# A minibinder against a bacterial BrnT family toxin

Burying greasy side chains helps proteins stick together, but burying a charge without a partner is costly. The site on this bacterial BrnT family toxin poses both problems, because aromatic and aliphatic side chains lie among acidic ones and exposed backbone. All structures and binding effects described here come from computation, not from measurement.

Target sequence: MELEWDADKAARNMEKHGVSFEDAGLVFYDAGRIEAYDGREDYGEDRWATIGLAYSAVLYVVYTVRHEDAIRLLSARKANADERKQYREANS

Starting binder, 93 residues: MSEEELRRAAEAAFEAVRELFRTGEPGTVVELRVDSITIELEKKPDGEVEVTFYDEEGRNRGQPLPVKDEKSLSRVRSLLRAYAILIRIQREQ

The two are predicted to dock like this:
Amino acid sequence: MELEWDADKAARNMEKHGVSFEDAGLVFYDAGRIEAYDGREDYGEDRWATIGLAYSAVLYVVYTVRHEDAIRLLSARKANADERKQYREANS
Amino acid sequence: MSEEELRRAAEAAFEAVRELFRTGEPGTVVELRVDSITIELEKKPDGEVEVTFYDEEGRNRGQPLPVKDEKSLSRVRSLLRAYAILIRIQREQ
Repeated sequence: MELEWDADKAARNMEKHGVSFEDAGLVFYDAGRIEAYDGREDYGEDRWATIGLAYSAVLYVVYTVRHEDAIRLLSARKANADERKQYREANS
Repeated sequence: MSEEELRRAAEAAFEAVRELFRTGEPGTVVELRVDSITIELEKKPDGEVEVTFYDEEGRNRGQPLPVKDEKSLSRVRSLLRAYAILIRIQREQ
């Protein structure tokens, strides 16, 4: 209930990035995750990003906050080299 | 904290950010807590407020967010609400 996504968007994300939103959701349970601001809006809602671990992969996950206090996943991909470095430094 | 308590704490933190931004003296530093998250606010000489988040162990959990106008103030409100949700999600694991 607090974590949600659009099924079509999840399917497109898997096709484009090879990352399931189920796995992407795991980053929110990573105590070492770090937050970023994505800067783009989706229907008047700000986009946020988090860099966190899902299994053995560090992911970059974009989400928004619904007015009803839910987290909605918008996209997820593997973190790039700079993002992995940020993650490691925040956890050293 | 309960879900309702977390929501109220997030709104109270937002009110502190807004007040510091609108009426705070440059150089003022405020430390707030929402359950497991510590939030540090600093009113900068140029009038912006920097908002920084720390975990229970005092580790920085992201780059500081600038509050420089009403748009960025609104953005901080939405992130504070997100933290209230995320704290609950992490505890239910």

Every swap is in the binder. Each trial modifies the best design so far, called the reference, and is compared with it.

## The binder's second helix

In trial 1, Leu79Val is computed to be unfavorable. Leu79, on the second helix, packs against the target's Trp48, and with valine no reliable complex is predicted. Valine is shorter and branches near the backbone, so it may both reach the ring poorly and strain the helix.

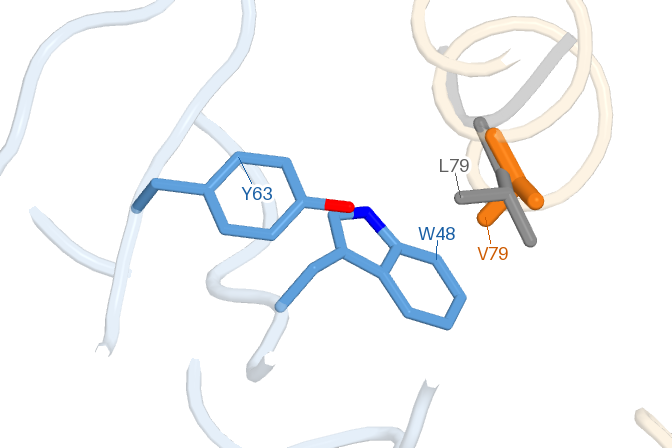
Leu79Val near the target's Trp48 and Tyr63, with the old side chain gray, the new one orange and target residues blue. Here and below, any dashes link polar atoms that lie close in one sampled model; only those that persist from model to model count as bonds in the text.

Trial 2 makes Ser74Tyr, and predicted binding is unchanged. Both residues only graze the target's Asp46, so the added ring finds little to hold. The reference keeps serine.

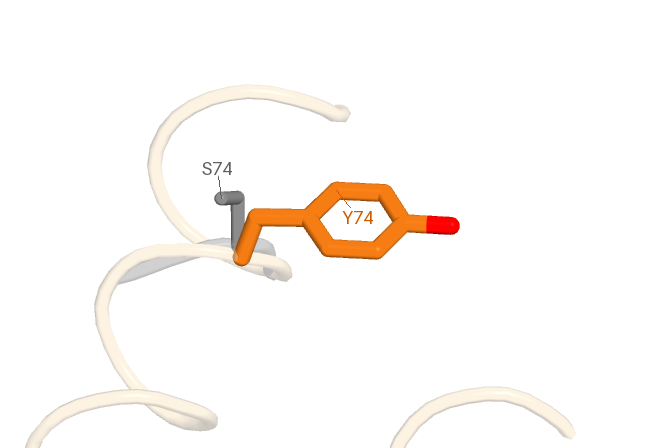
Ser74Tyr, with no target residue close enough to draw.

Leu86Tyr, in trial 3, ranks lower. Leu86 rests on the target's Phe28 and Ile71, whereas the tyrosine variant has no dependable docked structure. A rigid ring with a polar tip may fit this hydrophobic patch poorly.

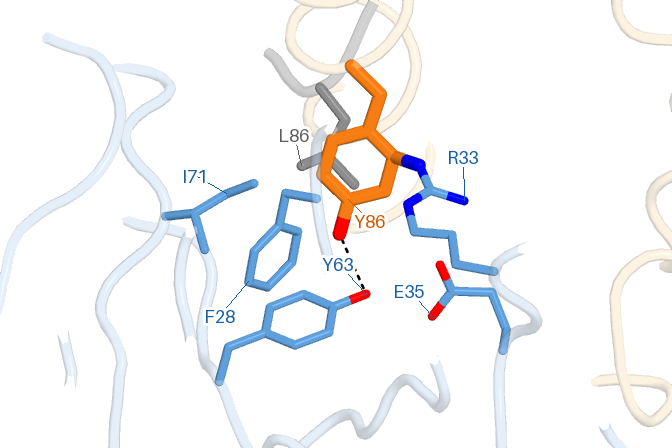
Leu86Tyr among the target's Phe28, Arg33, Glu35, Tyr63 and Ile71.

## The loop and the far end of the helix

With Gly62Leu, trial 4 is expected to be a stronger binder. Glycine in this loop hardly meets the target's Glu35, but leucine packs on both Glu35 and Ala36, plausibly covering surface that was left bare. The binder's Arg61 also gains packing on the target's Gly32, and its Gln90 a hydrogen bond to the target's Arg33. This becomes the reference.

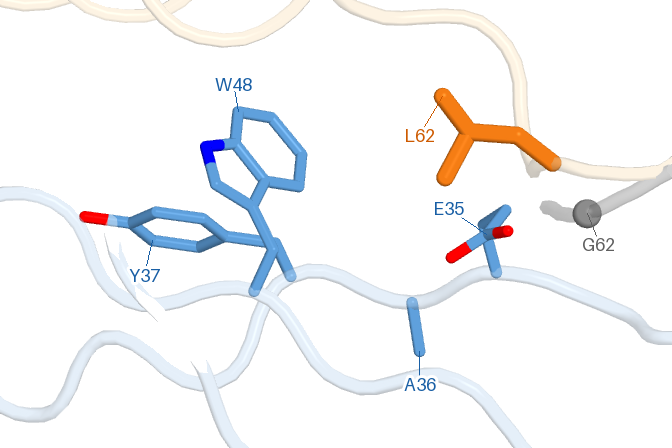
Gly62Leu beside the target's Glu35, Ala36, Tyr37 and Trp48.

Arg88Asn is predicted to be deleterious in trial 5. Arginine, late in the second helix, lies against the target's Glu2 and forms a salt bridge with it. Short, neutral asparagine makes no lasting contact, suggesting that reach, charge or both matter here.

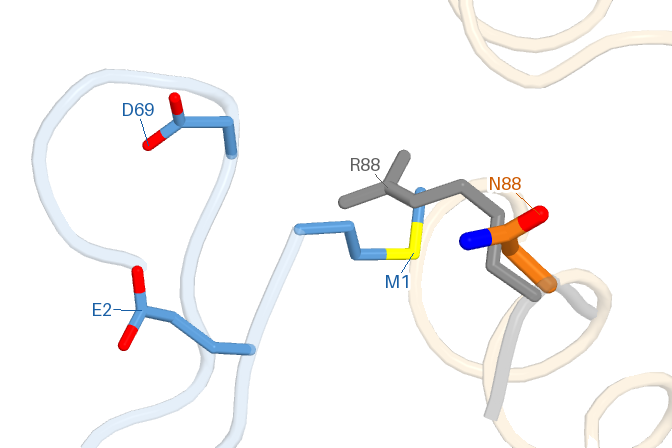
Arg88Asn near the target's Met1, Glu2 and Asp69.

Trial 6 combines Ala82Tyr, Ile85Val and Gln90Tyr, and ranks far lower. In the reference helix, Ala82 skims the target's Tyr63, Val65 and Ile71, Ile85 packs on its Glu2, Asp69, Ala70 and Ile71, and Gln90 bonds to its Arg33. The variant cannot be docked convincingly. Crowding at 82, lost packing at 85 or a broken bond at 90 could each contribute.

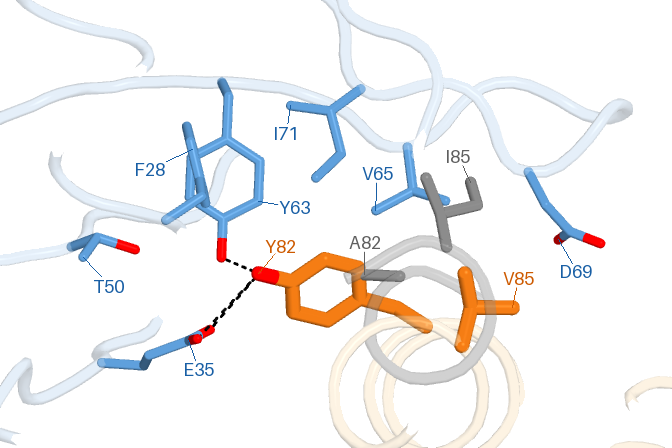
Ala82Tyr and Ile85Val, with target residues including Tyr63, Val65, Asp69 and Ile71.

## The middle of the helix and the binder's strands

Arg81Ile and Tyr83Met together make trial 7, where predicted binding is greatly improved. Arg81 forms a salt bridge with the target's Glu68; isoleucine gives that up, still packs on Glu68 and adds the target's Val65. Tyr83 only brushes the target's Glu35, and methionine has no steady partner.

In the loop, the binder's Gln63 gains a backbone hydrogen bond to the target's Glu35 and packs on its Ala36, which the binder's Leu62 releases. An unfavorable approach between the binder's Glu11 and the target's Glu68 also disappears. Hydrophobic packing may be worth more than the lost salt bridge, though neither swap is tested alone. Both enter the reference.

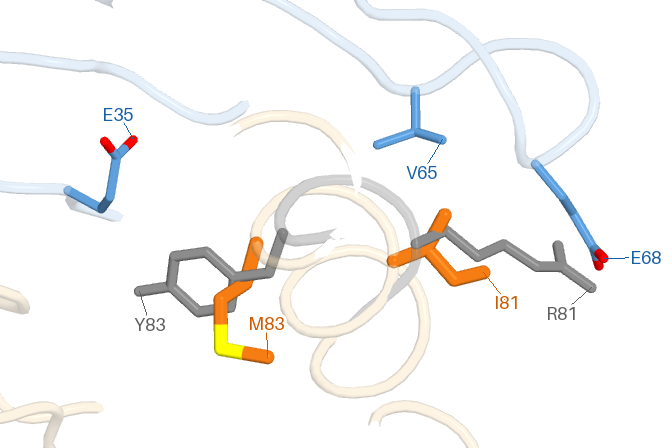
Arg81Ile and Tyr83Met with the target's Glu35, Val65 and Glu68.

Trial 8, with Glu40Arg, Tyr54Arg and Pro66Gln, is computed to be favorable. None of these strand positions touches the target consistently, before or after, although the binder's Arg59 now packs on the target's Asn91. Added positive charge might suit an acidic target, but the contacts do not explain the gain. All three are carried forward.

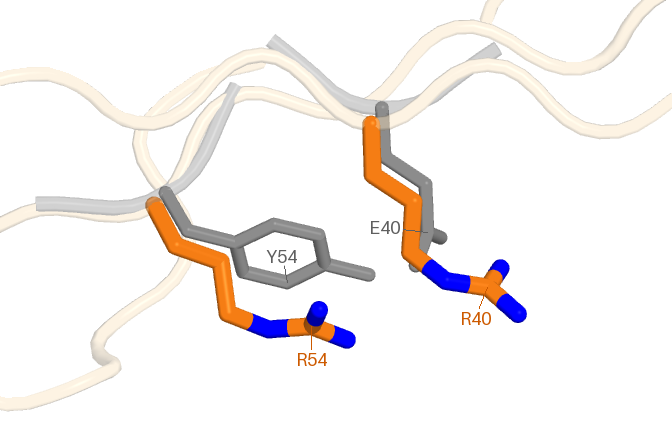
Glu40Arg and Tyr54Arg, with no target residue near enough to show.

## The helix face from the target's Trp48 to its Tyr29

Leu79Val, Ile89Leu and Gln90Arg are predicted to be strongly deleterious in trial 9. In the reference, Leu79 covers the target's Trp48, Ile89 its Glu2 and Tyr29, and Gln90 meets its Tyr29 and Arg33. No trustworthy complex emerges for the variant. Leu79Val is already unfavorable alone, and arginine at 90 might also repel the target's Arg33.

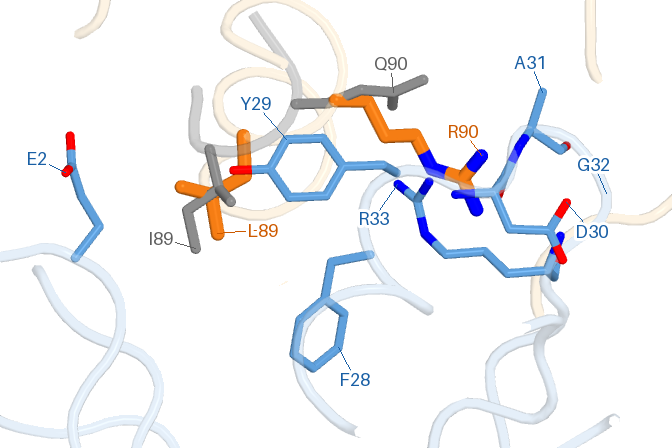
Ile89Leu and Gln90Arg, laid onto the earlier design's pose, near the target's Glu2, Phe28, Tyr29 and Arg33.

In trial 10, Arg59Asn, Ser78Gly and Ile89Val reduce predicted binding. Loop residue 59 shifts from the target's Asn91 to its Ala90, and Val89 keeps isoleucine's partners. Glycine loses serine's hydrogen bond to the target's Trp48 and may loosen the helix. The binder's Arg75 also loses its salt bridge to the target's Asp46, and its Ile81 leaves the target's Val65. No single swap can be blamed.

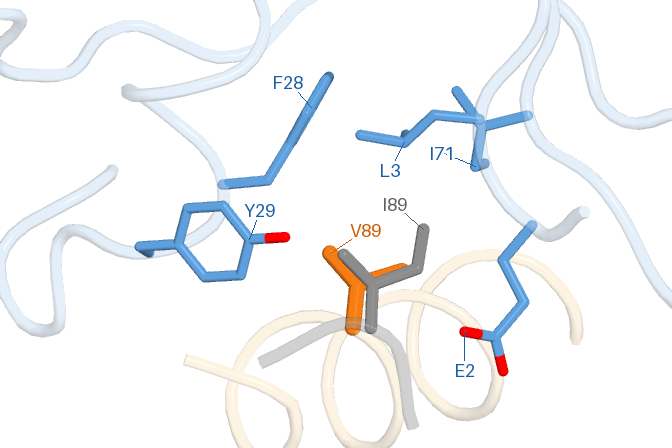
Ile89Val among the target's Glu2, Leu3, Phe28, Tyr29 and Ile71.

Leu86Val alone, trial 11, is expected to be a weaker binder. Valine keeps the target's Phe28 but trades its Ile71 for Arg33. The binder's Gln90 leaves the target's Tyr29 and Arg33 and bonds to the Phe28 backbone instead. Valine seems too short to span the patch that leucine covers.

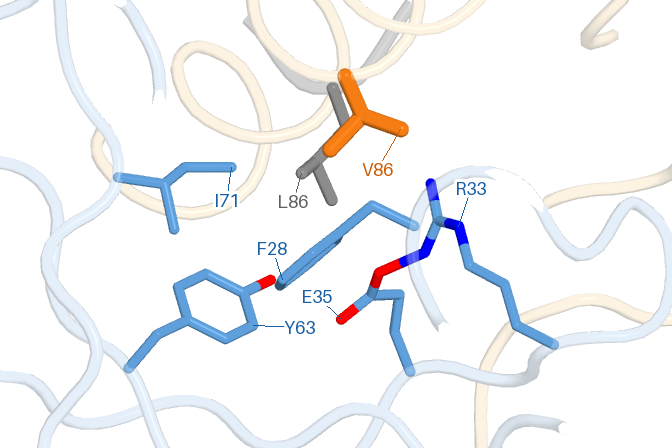
Leu86Val near the target's Phe28, Arg33 and Ile71.

Trial 12 joins Lys71Arg, Leu86Val and Glu92His, and ranks lower. At the helix's near end, residue 71 exchanges packing on the target's Glu41 for a salt bridge with its Asp46. At the far end, histidine replaces a like-charge encounter with the target's Glu2 by a hydrogen bond. Both look helpful, but Val86 again loses the target's Ile71, and the new polar contacts do not rescue the design.

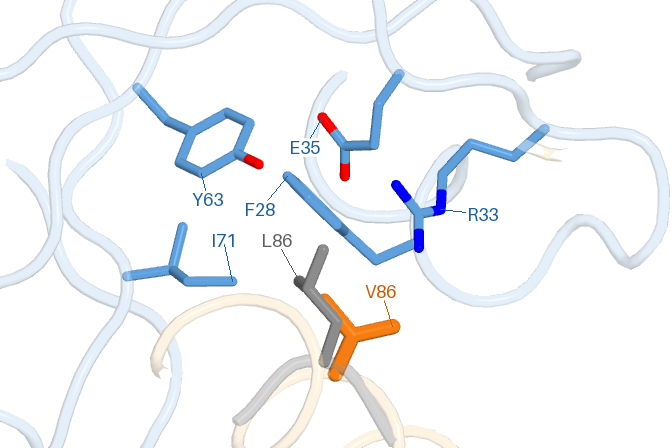
Leu86Val with the target's Phe28, Arg33, Tyr63 and Ile71.

Ile81Ala with Leu86Asn, trial 13, is computed to be highly unfavorable. Ile81 packs on the target's Val65 and Glu68, and Leu86 on its Phe28 and Ile71; without them, the binder's placement is uncertain. Shrinking one side chain and making the other polar probably removes too much hydrophobic contact.

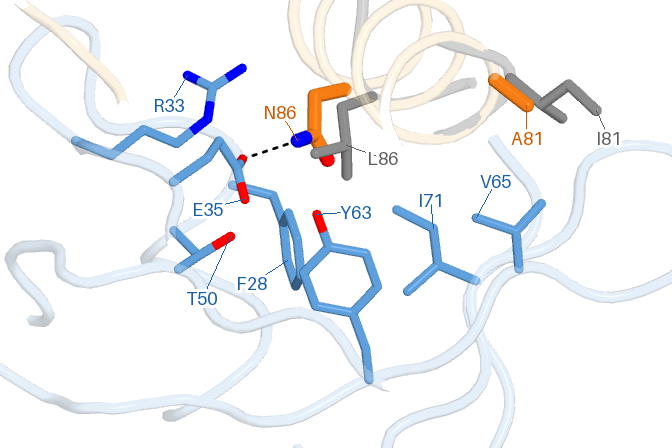
Leu86Asn and Ile81Ala, with target residues including Phe28, Tyr63, Val65 and Ile71.

## The loop along the target's strand, and the neighboring helix

Predicted binding is sharply reduced in trial 14 by Leu62Lys and Arg77Ile. In the reference, Leu62 packs on the target's Glu35, and the helix's Arg77 forms a salt bridge with its Glu68. Lysine might seem a natural partner for Glu35, yet no credible complex is predicted. With isoleucine now at 81, losing Arg77 may leave Glu68 without a countercharge, but the two swaps cannot be separated.

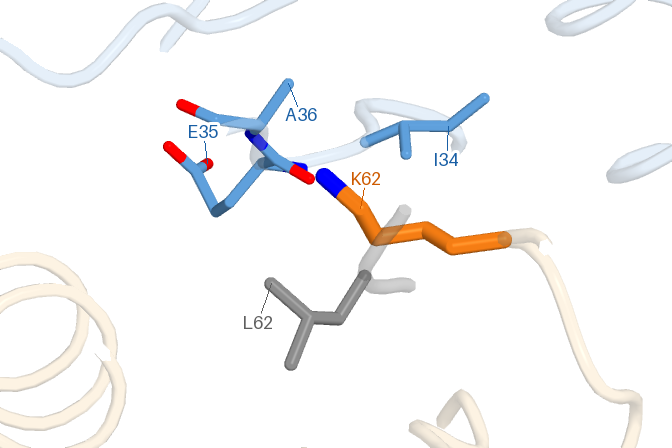
Leu62Lys, laid onto the earlier design's pose, beside the target's Ile34, Glu35 and Ala36.

Trial 15 pairs Leu79Met with Leu86Val and is expected to bind more weakly. Methionine preserves packing on the target's Trp48, while valine holds its Phe28 but not its Ile71. The binder's Gln63 also loses its contacts with the target's Glu35 and Ala36. Since Leu86Val is unfavorable alone, methionine's own effect remains unclear.

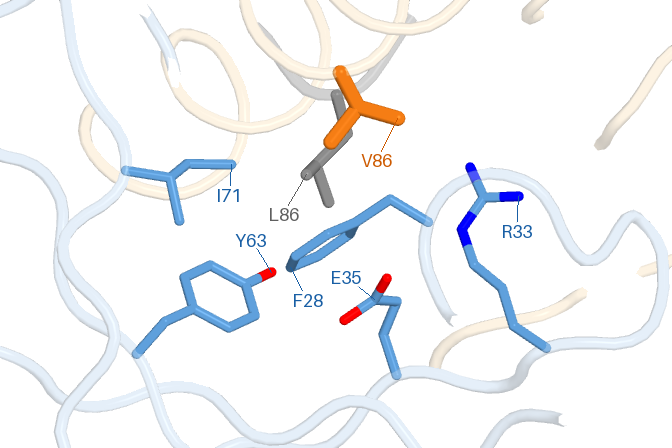
Leu86Val beside the target's Phe28, Glu35, Tyr63 and Ile71.

Gln63Met is predicted to be neutral in trial 16. Methionine retains the backbone hydrogen bond to the target's Glu35 and the packing on its Ala36. It replaces a hydrogen bond to the target's Gln86 with packing on that residue and Ile34, apparently an even trade. The reference keeps glutamine.

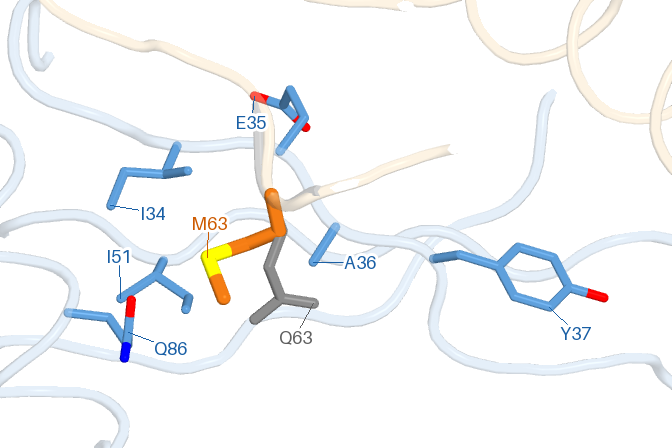
Gln63Met near the target's Ile34, Glu35, Ala36 and Gln86.

## What this target wants

The best design is that of trial 8, which ranks far higher than the start and has a confidently predicted interface. It carries Glu40Arg, Tyr54Arg, Gly62Leu, Pro66Gln, Arg81Ile and Tyr83Met.

Final sequence: MSEEELRRAAEAAFEAVRELFRTGEPGTVVELRVDSITIRLEKKPDGEVEVTFRDEEGRNRLQPLQVKDEKSLSRVRSLLIAMAILIRIQREQ

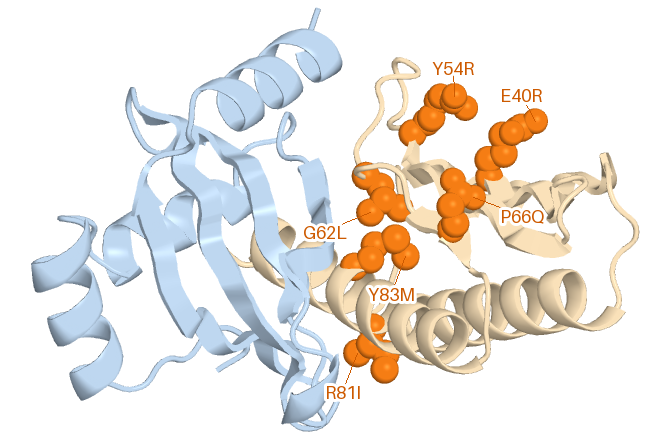
The final complex, with the target pale blue, the binder pale orange and side chains that differ from the start as orange spheres.

The predictions favor a helix with an aliphatic face: Leu79 on the target's Trp48, Leu86 across its Phe28 and Ile71, Ile85 beside that Ile71, and Ile89 on its Tyr29. Ile81 against the target's Val65 is favored too, though only shown together with Met83.

Around this face, they favor long, positive side chains facing the target's acids. The clearest case is the binder's Arg88 at the target's Glu2; the design also keeps Arg77 at the target's Glu68 and Arg75 at its Glu41 and Asp46. In the loop, the binder's Arg61 and Gln63 bond backbone to backbone with the target's Glu35, and leucine is preferred to glycine between them.

The predictions argue against valine at binder position 79 or 86, tyrosine at 86 and asparagine at 88. Combined swaps also counsel caution with bulk at 82, glycine at 78 and polar residues at 86. Polar contacts appear to serve this site best when the hydrophobic packing stays intact.